Scientist: This site combines greasy side chains with strand edges whose backbone needs hydrogen-bond partners. How does a 66-residue minibinder satisfy both? The target is a malectin-like domain-containing protein from Brassicaceae.

Target sequence: MAVSPLIKFFCLINAKTAMIPTNASQTLNLDWILNNITAQSYIYMHFAEIQNLEANQIREFNITYNGGLLWYDFFRPSKLSTTIIYNPRAVSSPDGKFNFTFTVTGNSSLPPLINGLEIYSLGFFTA

Starting binder: MKKKKVKKKKIKLPKDPLYDSPIEYLKISITAGGDEAIAEYQKKKGETVITLYQDEDNPSLKMLEL

Colleague: The starting binder pairs its second strand with target N29 and D31, and its fifth with target A18 and I20. Nothing here is assayed; all structures and binding effects are a model's predictions. Swaps are always in the binder, and each trial builds on the best design so far, the template.

Scientist: Take I23D+K62Y+L64A. Binder I23 has no steady contact, K62 lies against target I20 and T22, and L64 against target I20, I50 and Q51. How does this rank?

Colleague: Far below the template in predicted binding. No reliable pose emerges, so new contacts are unknown. Alanine may leave the hydrophobic patch uncovered, though the swaps cannot be separated.

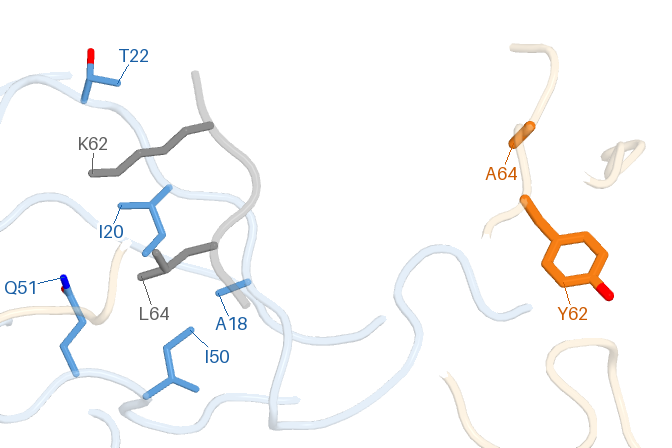
K62Y and L64A on the template's pose near target I20, T22, I50 and Q51, with old side chains gray, new ones orange and target residues blue. In every panel, a dashed line is a polar contact in that particular model; the text counts only contacts that most of the models share.

Scientist: In A32F+L64V, the second strand's A32 rests on target P21, and L64 changes again. Is that deleterious?

Colleague: Yes, severely, the model predicts, with no dependable pose. Phenylalanine may crowd the proline, or valine may lack leucine's reach.

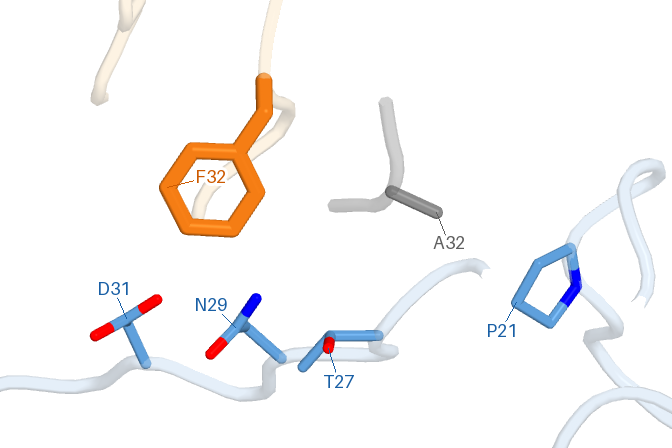
A32F on the template's pose near target P21, T27 and N29.

Scientist: L13D+P22V+K62I alters K62 and two loop residues: L13 grazes target F10, and P22 touches target I7. Would it bind differently?

Colleague: Yes, far more weakly in the prediction, and its placement is uncertain. Aspartate near an aromatic patch could be costly, since burying charge means shedding water.

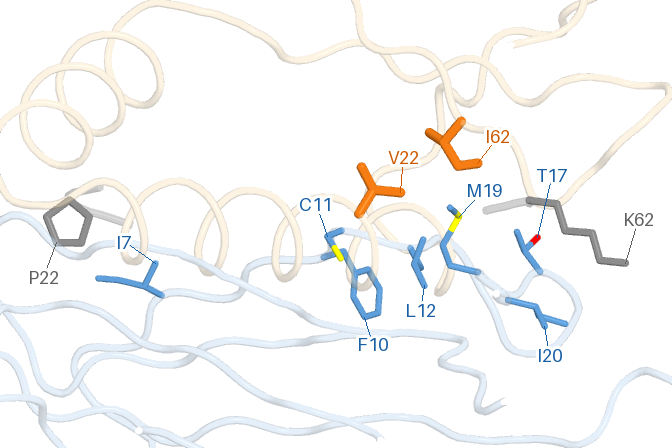
K62I and P22V on the template's pose, with target I7, M19 and I20.

Scientist: What happens with P22N+I30L+K62L? Besides the I7 and I20 contacts, it involves binder I30, nestled against target M19 and L30.

Colleague: Binding likely drops sharply, with no settled pose. Isoleucine's branching near the backbone suits strands, so even leucine might fit poorly, though either companion swap could be responsible.

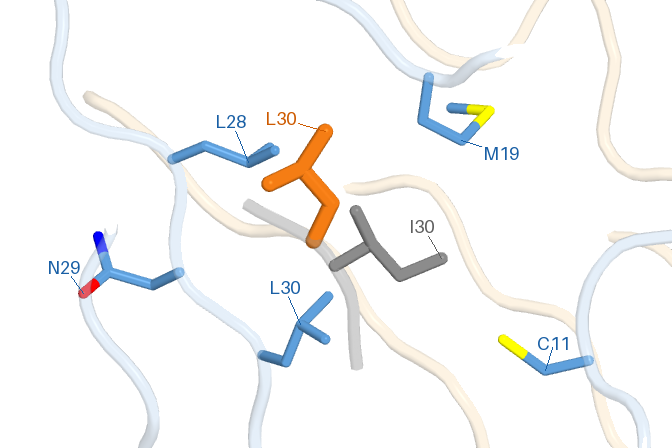
I30L on the template's pose near target M19, L28 and L30.

Scientist: In I23V+S29M+L52K, I23 lacks a steady partner, S29 pairs with target D31's backbone, and the fourth strand's L52 touches target L12. Is affinity enhanced?

Colleague: No, predicted affinity is greatly diminished, and the pose is unresolved. One possibility is that lysine brings charge into a leucine-to-leucine contact.

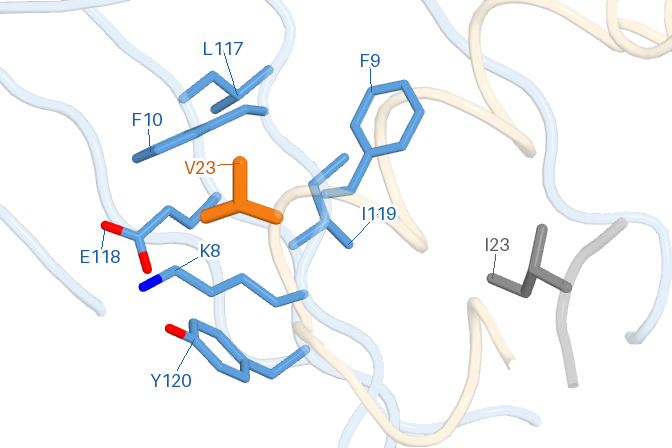
I23V on the template's pose near target K8, F9 and I119.

Scientist: S29V+I30M+T31A rewrites the stretch that bonds to target D31 and N29 and covers target M19 and L30. Should it keep, gain or lose binding?

Colleague: It likely loses a great deal, and no trustworthy pose remains. Backbone bonds need a well-held strand, and replacing the branched isoleucine and threonine may loosen this one.

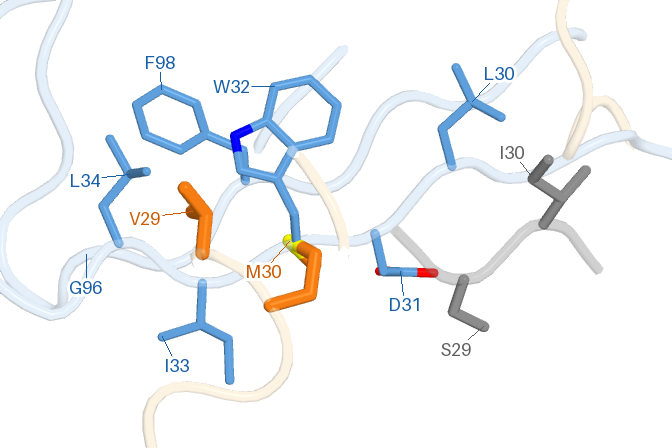
I30M and S29V on the template's pose near target L30, D31 and W32.

Scientist: Where does K9E+I50F rank? Binder K9, in the first strand, touches target I13; binder I50, in the fourth, meets target F10 and C11.

Colleague: Far below the template in the prediction, without a credible pose. The ring may be too bulky between the packed surfaces, but the charge reversal could also matter.

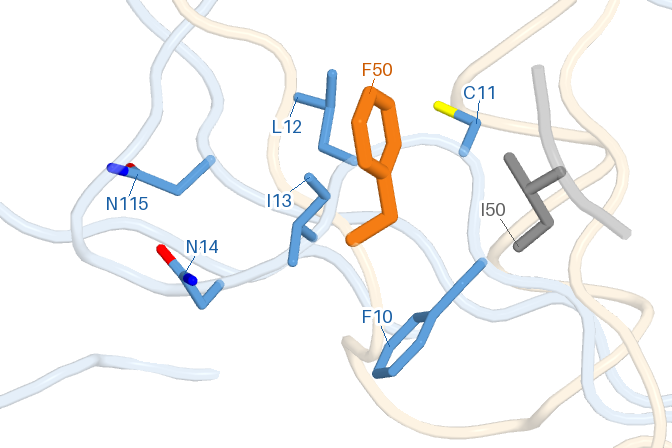
I50F on the template's pose near target F10, C11 and L12.

Scientist: I23V+L26E+K62R revisits I23 and K62, and changes loop residue L26, which sits against target F9 and W32. Is it deleterious?

Colleague: Yes, strongly, according to the model, which cannot place it reliably. A carboxylate is plausibly a poor substitute for leucine between two aromatic rings.

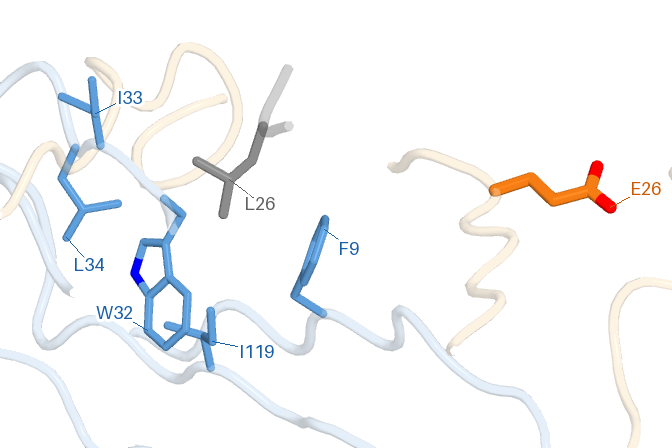
L26E on the template's pose near target F9, W32 and L34.

Scientist: Would S21N+P22A+K62I bind differently? Helix residue S21 and neighbouring P22 both touch target I7, while K62 covers target I20.

Colleague: Yes, it is predicted to bind much more weakly, with no clear pose. Isoleucine beside target I20 looks chemically reasonable, and the contacts don't explain the loss.

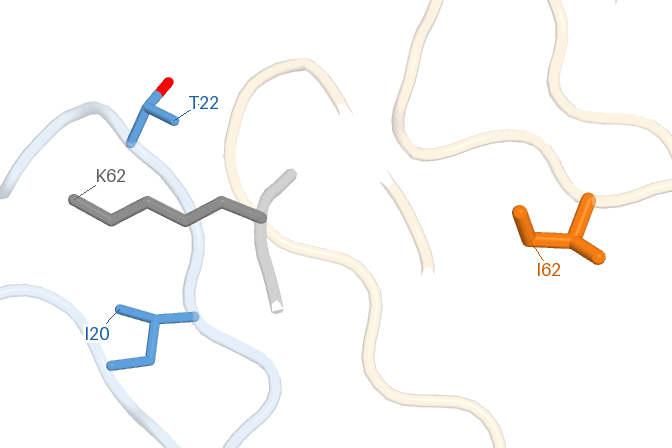
K62I on the template's pose beside target I20 and T22.

Scientist: What happens with P22Y+Y41F+K62I? Alongside the familiar positions, it takes the hydroxyl from Y41, a third-strand residue against target F9.

Colleague: Binding likely falls steeply, and the pose is undetermined. Tyrosine might crowd target I7, but K62I recurs here and is also suspect.

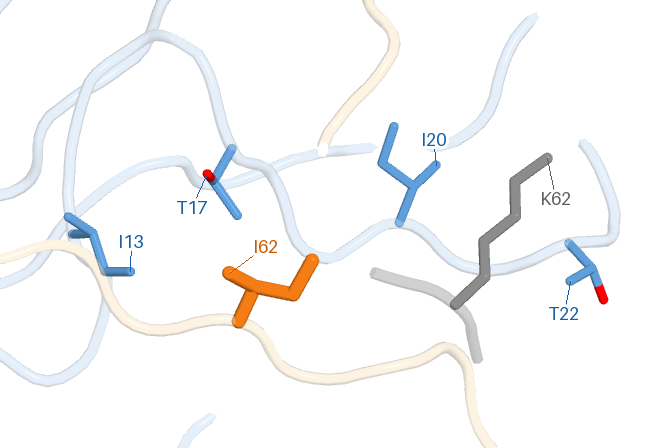
K62I on the template's pose, with target T17, I20 and T22.

Scientist: P22A+T48V changes the proline against target I7 and a fourth-strand threonine with no steady contact. Is affinity enhanced?

Colleague: Yes, predicted affinity is enhanced, and this becomes the template. A22 only brushes target P5 and L6, V48 has no steady contact, and binder I50 loses target C11, so contacts don't explain the gain. Alanine may relax the loop, or valine stabilize the strand. P22A also appeared in a much weaker variant, so its companions evidently matter.

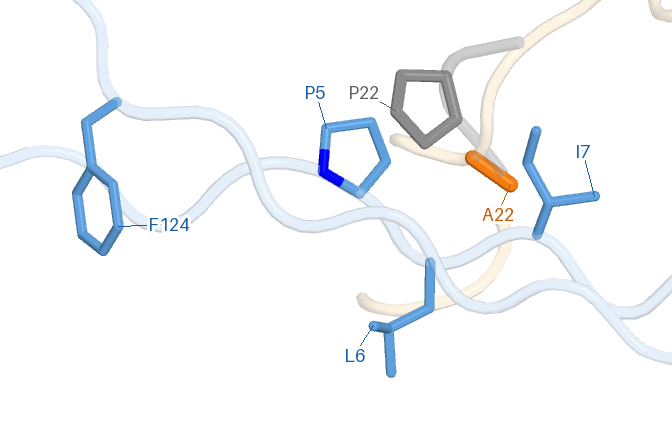
P22A near target P5, L6 and I7.

Scientist: On that template, should E40M+K62I keep, gain or lose binding? The third strand's E40 has no steady contact, and K62 still touches target I20 and T22.

Colleague: It likely loses heavily, with no convincing pose. Every variant carrying K62I has fared this way, suggesting isoleucine is unsuitable there, although it never appears alone.

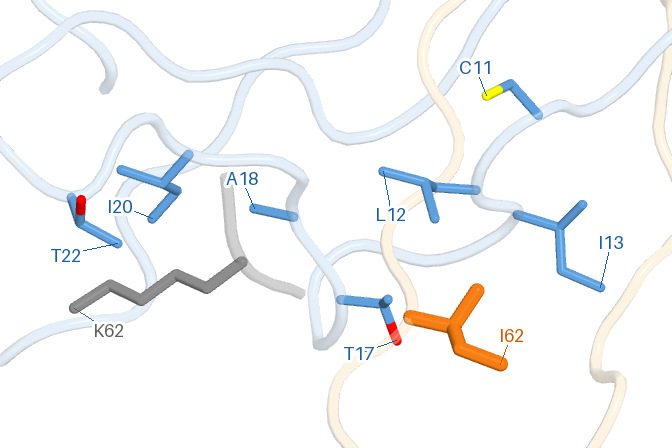
K62I on the template's pose, with target A18, I20 and T22.

Scientist: How does Y41L+L52I rank? Binder Y41 now spans target I7, K8 and F9, while L52 skims target L12 and M19.

Colleague: Below the template in predicted binding. L41 keeps only F9, and I52 merely grazes L12. Binder I23 picks up target F9, but binder M63 loses target T17. Leucine probably covers this loop less well than a broad ring.

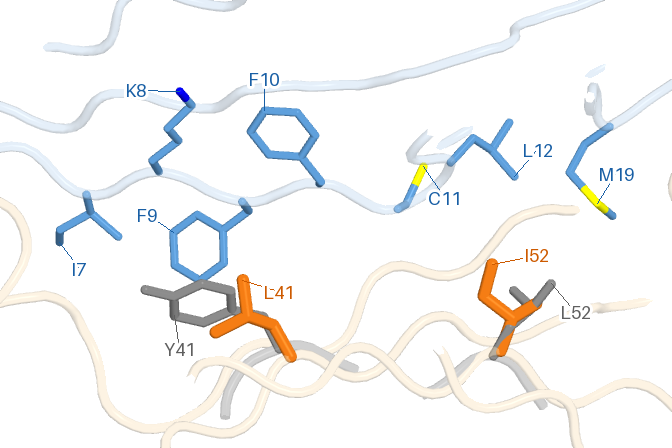
Y41L and L52I near target I7, K8, F9, L12 and M19.

Scientist: Is A22H+T31W deleterious? Binder A22 lightly touches target P5 and L6, and T31 pairs with target N29's backbone.

Colleague: Yes, the predicted loss is large, with no reliable placement. Either ring could crowd its surroundings. With alanine also faring badly at 31, threonine may help hold the strand, though neither swap is isolated.

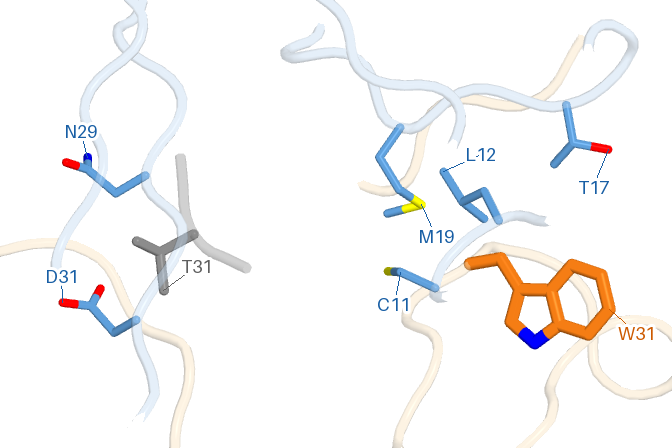
T31W on the template's pose near target M19, N29 and D31.

Scientist: Would A39R+L52Y+K62T bind differently? The third strand's A39 just reaches target C11, L52 skims target L12 and M19, and K62 lies along target I20.

Colleague: Yes, far more weakly by prediction, with the pose unresolved. Arginine and tyrosine both add bulk near a hydrophobic surface that may have little room.

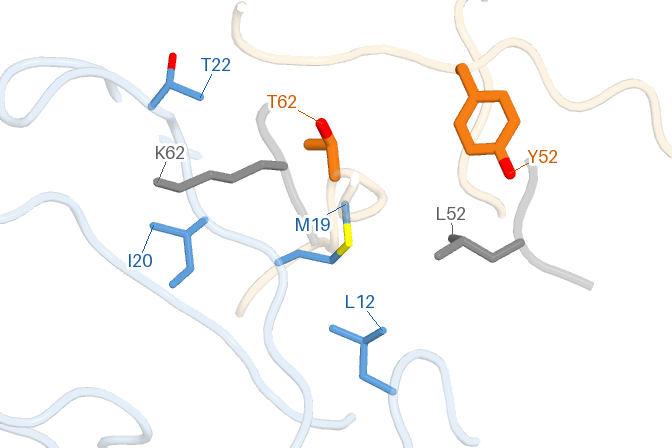
K62T and L52Y on the template's pose near target L12, M19, I20 and T22.

Scientist: What happens with I11H+Y41L? The first strand's I11 has no steady contact, and Y41 covers target I7 through F9.

Colleague: Binding likely goes far down, with no dependable pose. The drop exceeds that of Y41L+L52I, so histidine may be an added burden, perhaps by disturbing the binder's own packing.

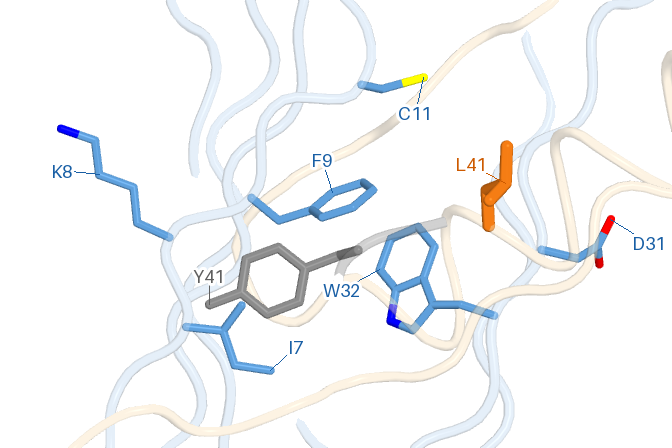
Y41L on the template's pose near target I7, K8 and F9.

Scientist: In A32K+P59Y, binder A32 rests on target P21, and loop residue P59 makes a backbone hydrogen bond to target T22. Is affinity enhanced?

Colleague: No, computed affinity is much diminished, and placement is uncertain. Both larger residues tried at 32 accompany steep losses, hinting at limited space, though removing proline could also loosen the loop.

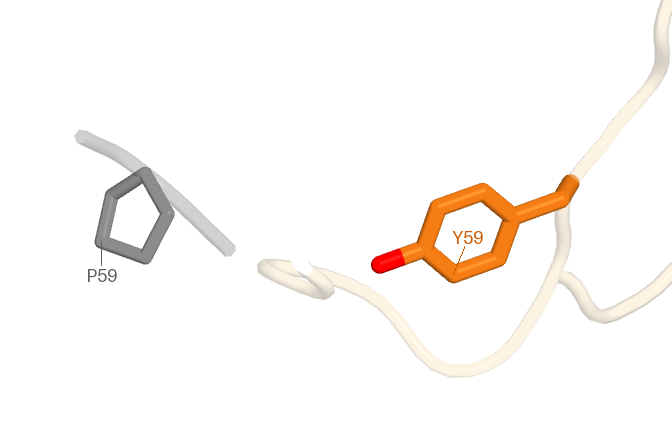
P59Y on the template's pose, with no target residue close enough to draw.

Scientist: Should S29K+Q42N+K62E keep, gain or lose binding? Binder S29 pairs with target D31, the third strand's Q42 has no steady contact, and K62 bonds to target I20's backbone while touching I20 and T22.

Colleague: It likely gains, and becomes the template. K29 keeps the backbone bond and now lies against target D31, where opposite charges may help, although no salt bridge is predicted. E62 keeps its backbone bond and T22 contact but stops packing against I20; N42 has no steady partner. Binder L18, L26 and V48 gain target Y120, I119 and F10 respectively, while Y41 loses target F9. No single swap can take the credit.

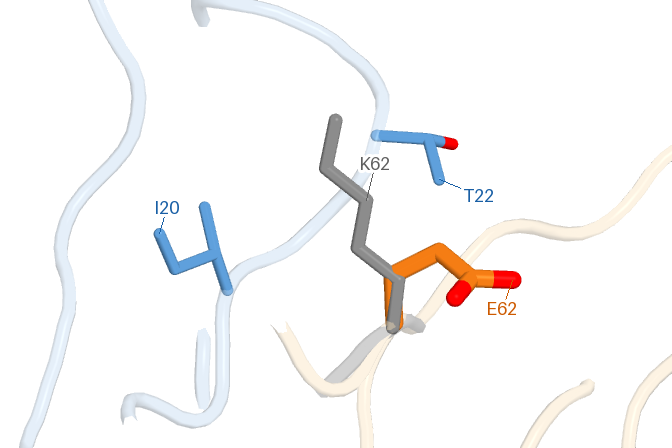
K62E beside target I20 and T22.

Scientist: Which design comes out best overall?

Colleague: That one, carrying P22A+T48V+S29K+Q42N+K62E. It is predicted to bind far better than the start, with a confidently modelled interface.

Final binder: MKKKKVKKKKIKLPKDPLYDSAIEYLKIKITAGGDEAIAEYNKKKGEVVITLYQDEDNPSLEMLEL

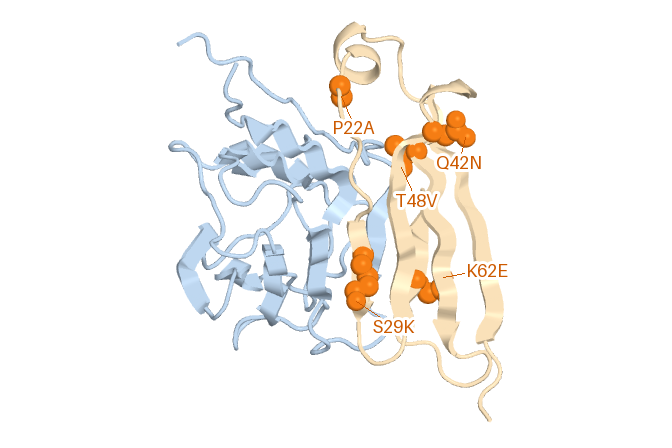
The final complex, with the target pale blue, the binder pale orange and side chains that differ from the start as orange spheres.

Scientist: So what does this target want from a binder?

Colleague: The predictions favor backbone pairing along two edges: binder K29 and T31 with target D31 and N29, and binder S60, E62, L64 and L66 with target T22, I20, A18 and K16. Hydrophobic side chains fill in around them. Binder L26 and I28 cover target W32; I30, L61 and M63 cover target M19; L64 meets target I20; and V48 and I50 meet target L12.

They favor small residues at binder 22 and 32, and charges with a suitable setting: K29 beside target D31, E24 in a salt bridge with target K8, and E62 against polar target T22. They caution against charge on the hydrophobic patches, extra bulk at 31, 32, 50 or 52, leucine at 41, shortening L64, and hydrophobic replacements at 62. Since every trial combines swaps, each of these preferences remains an inference.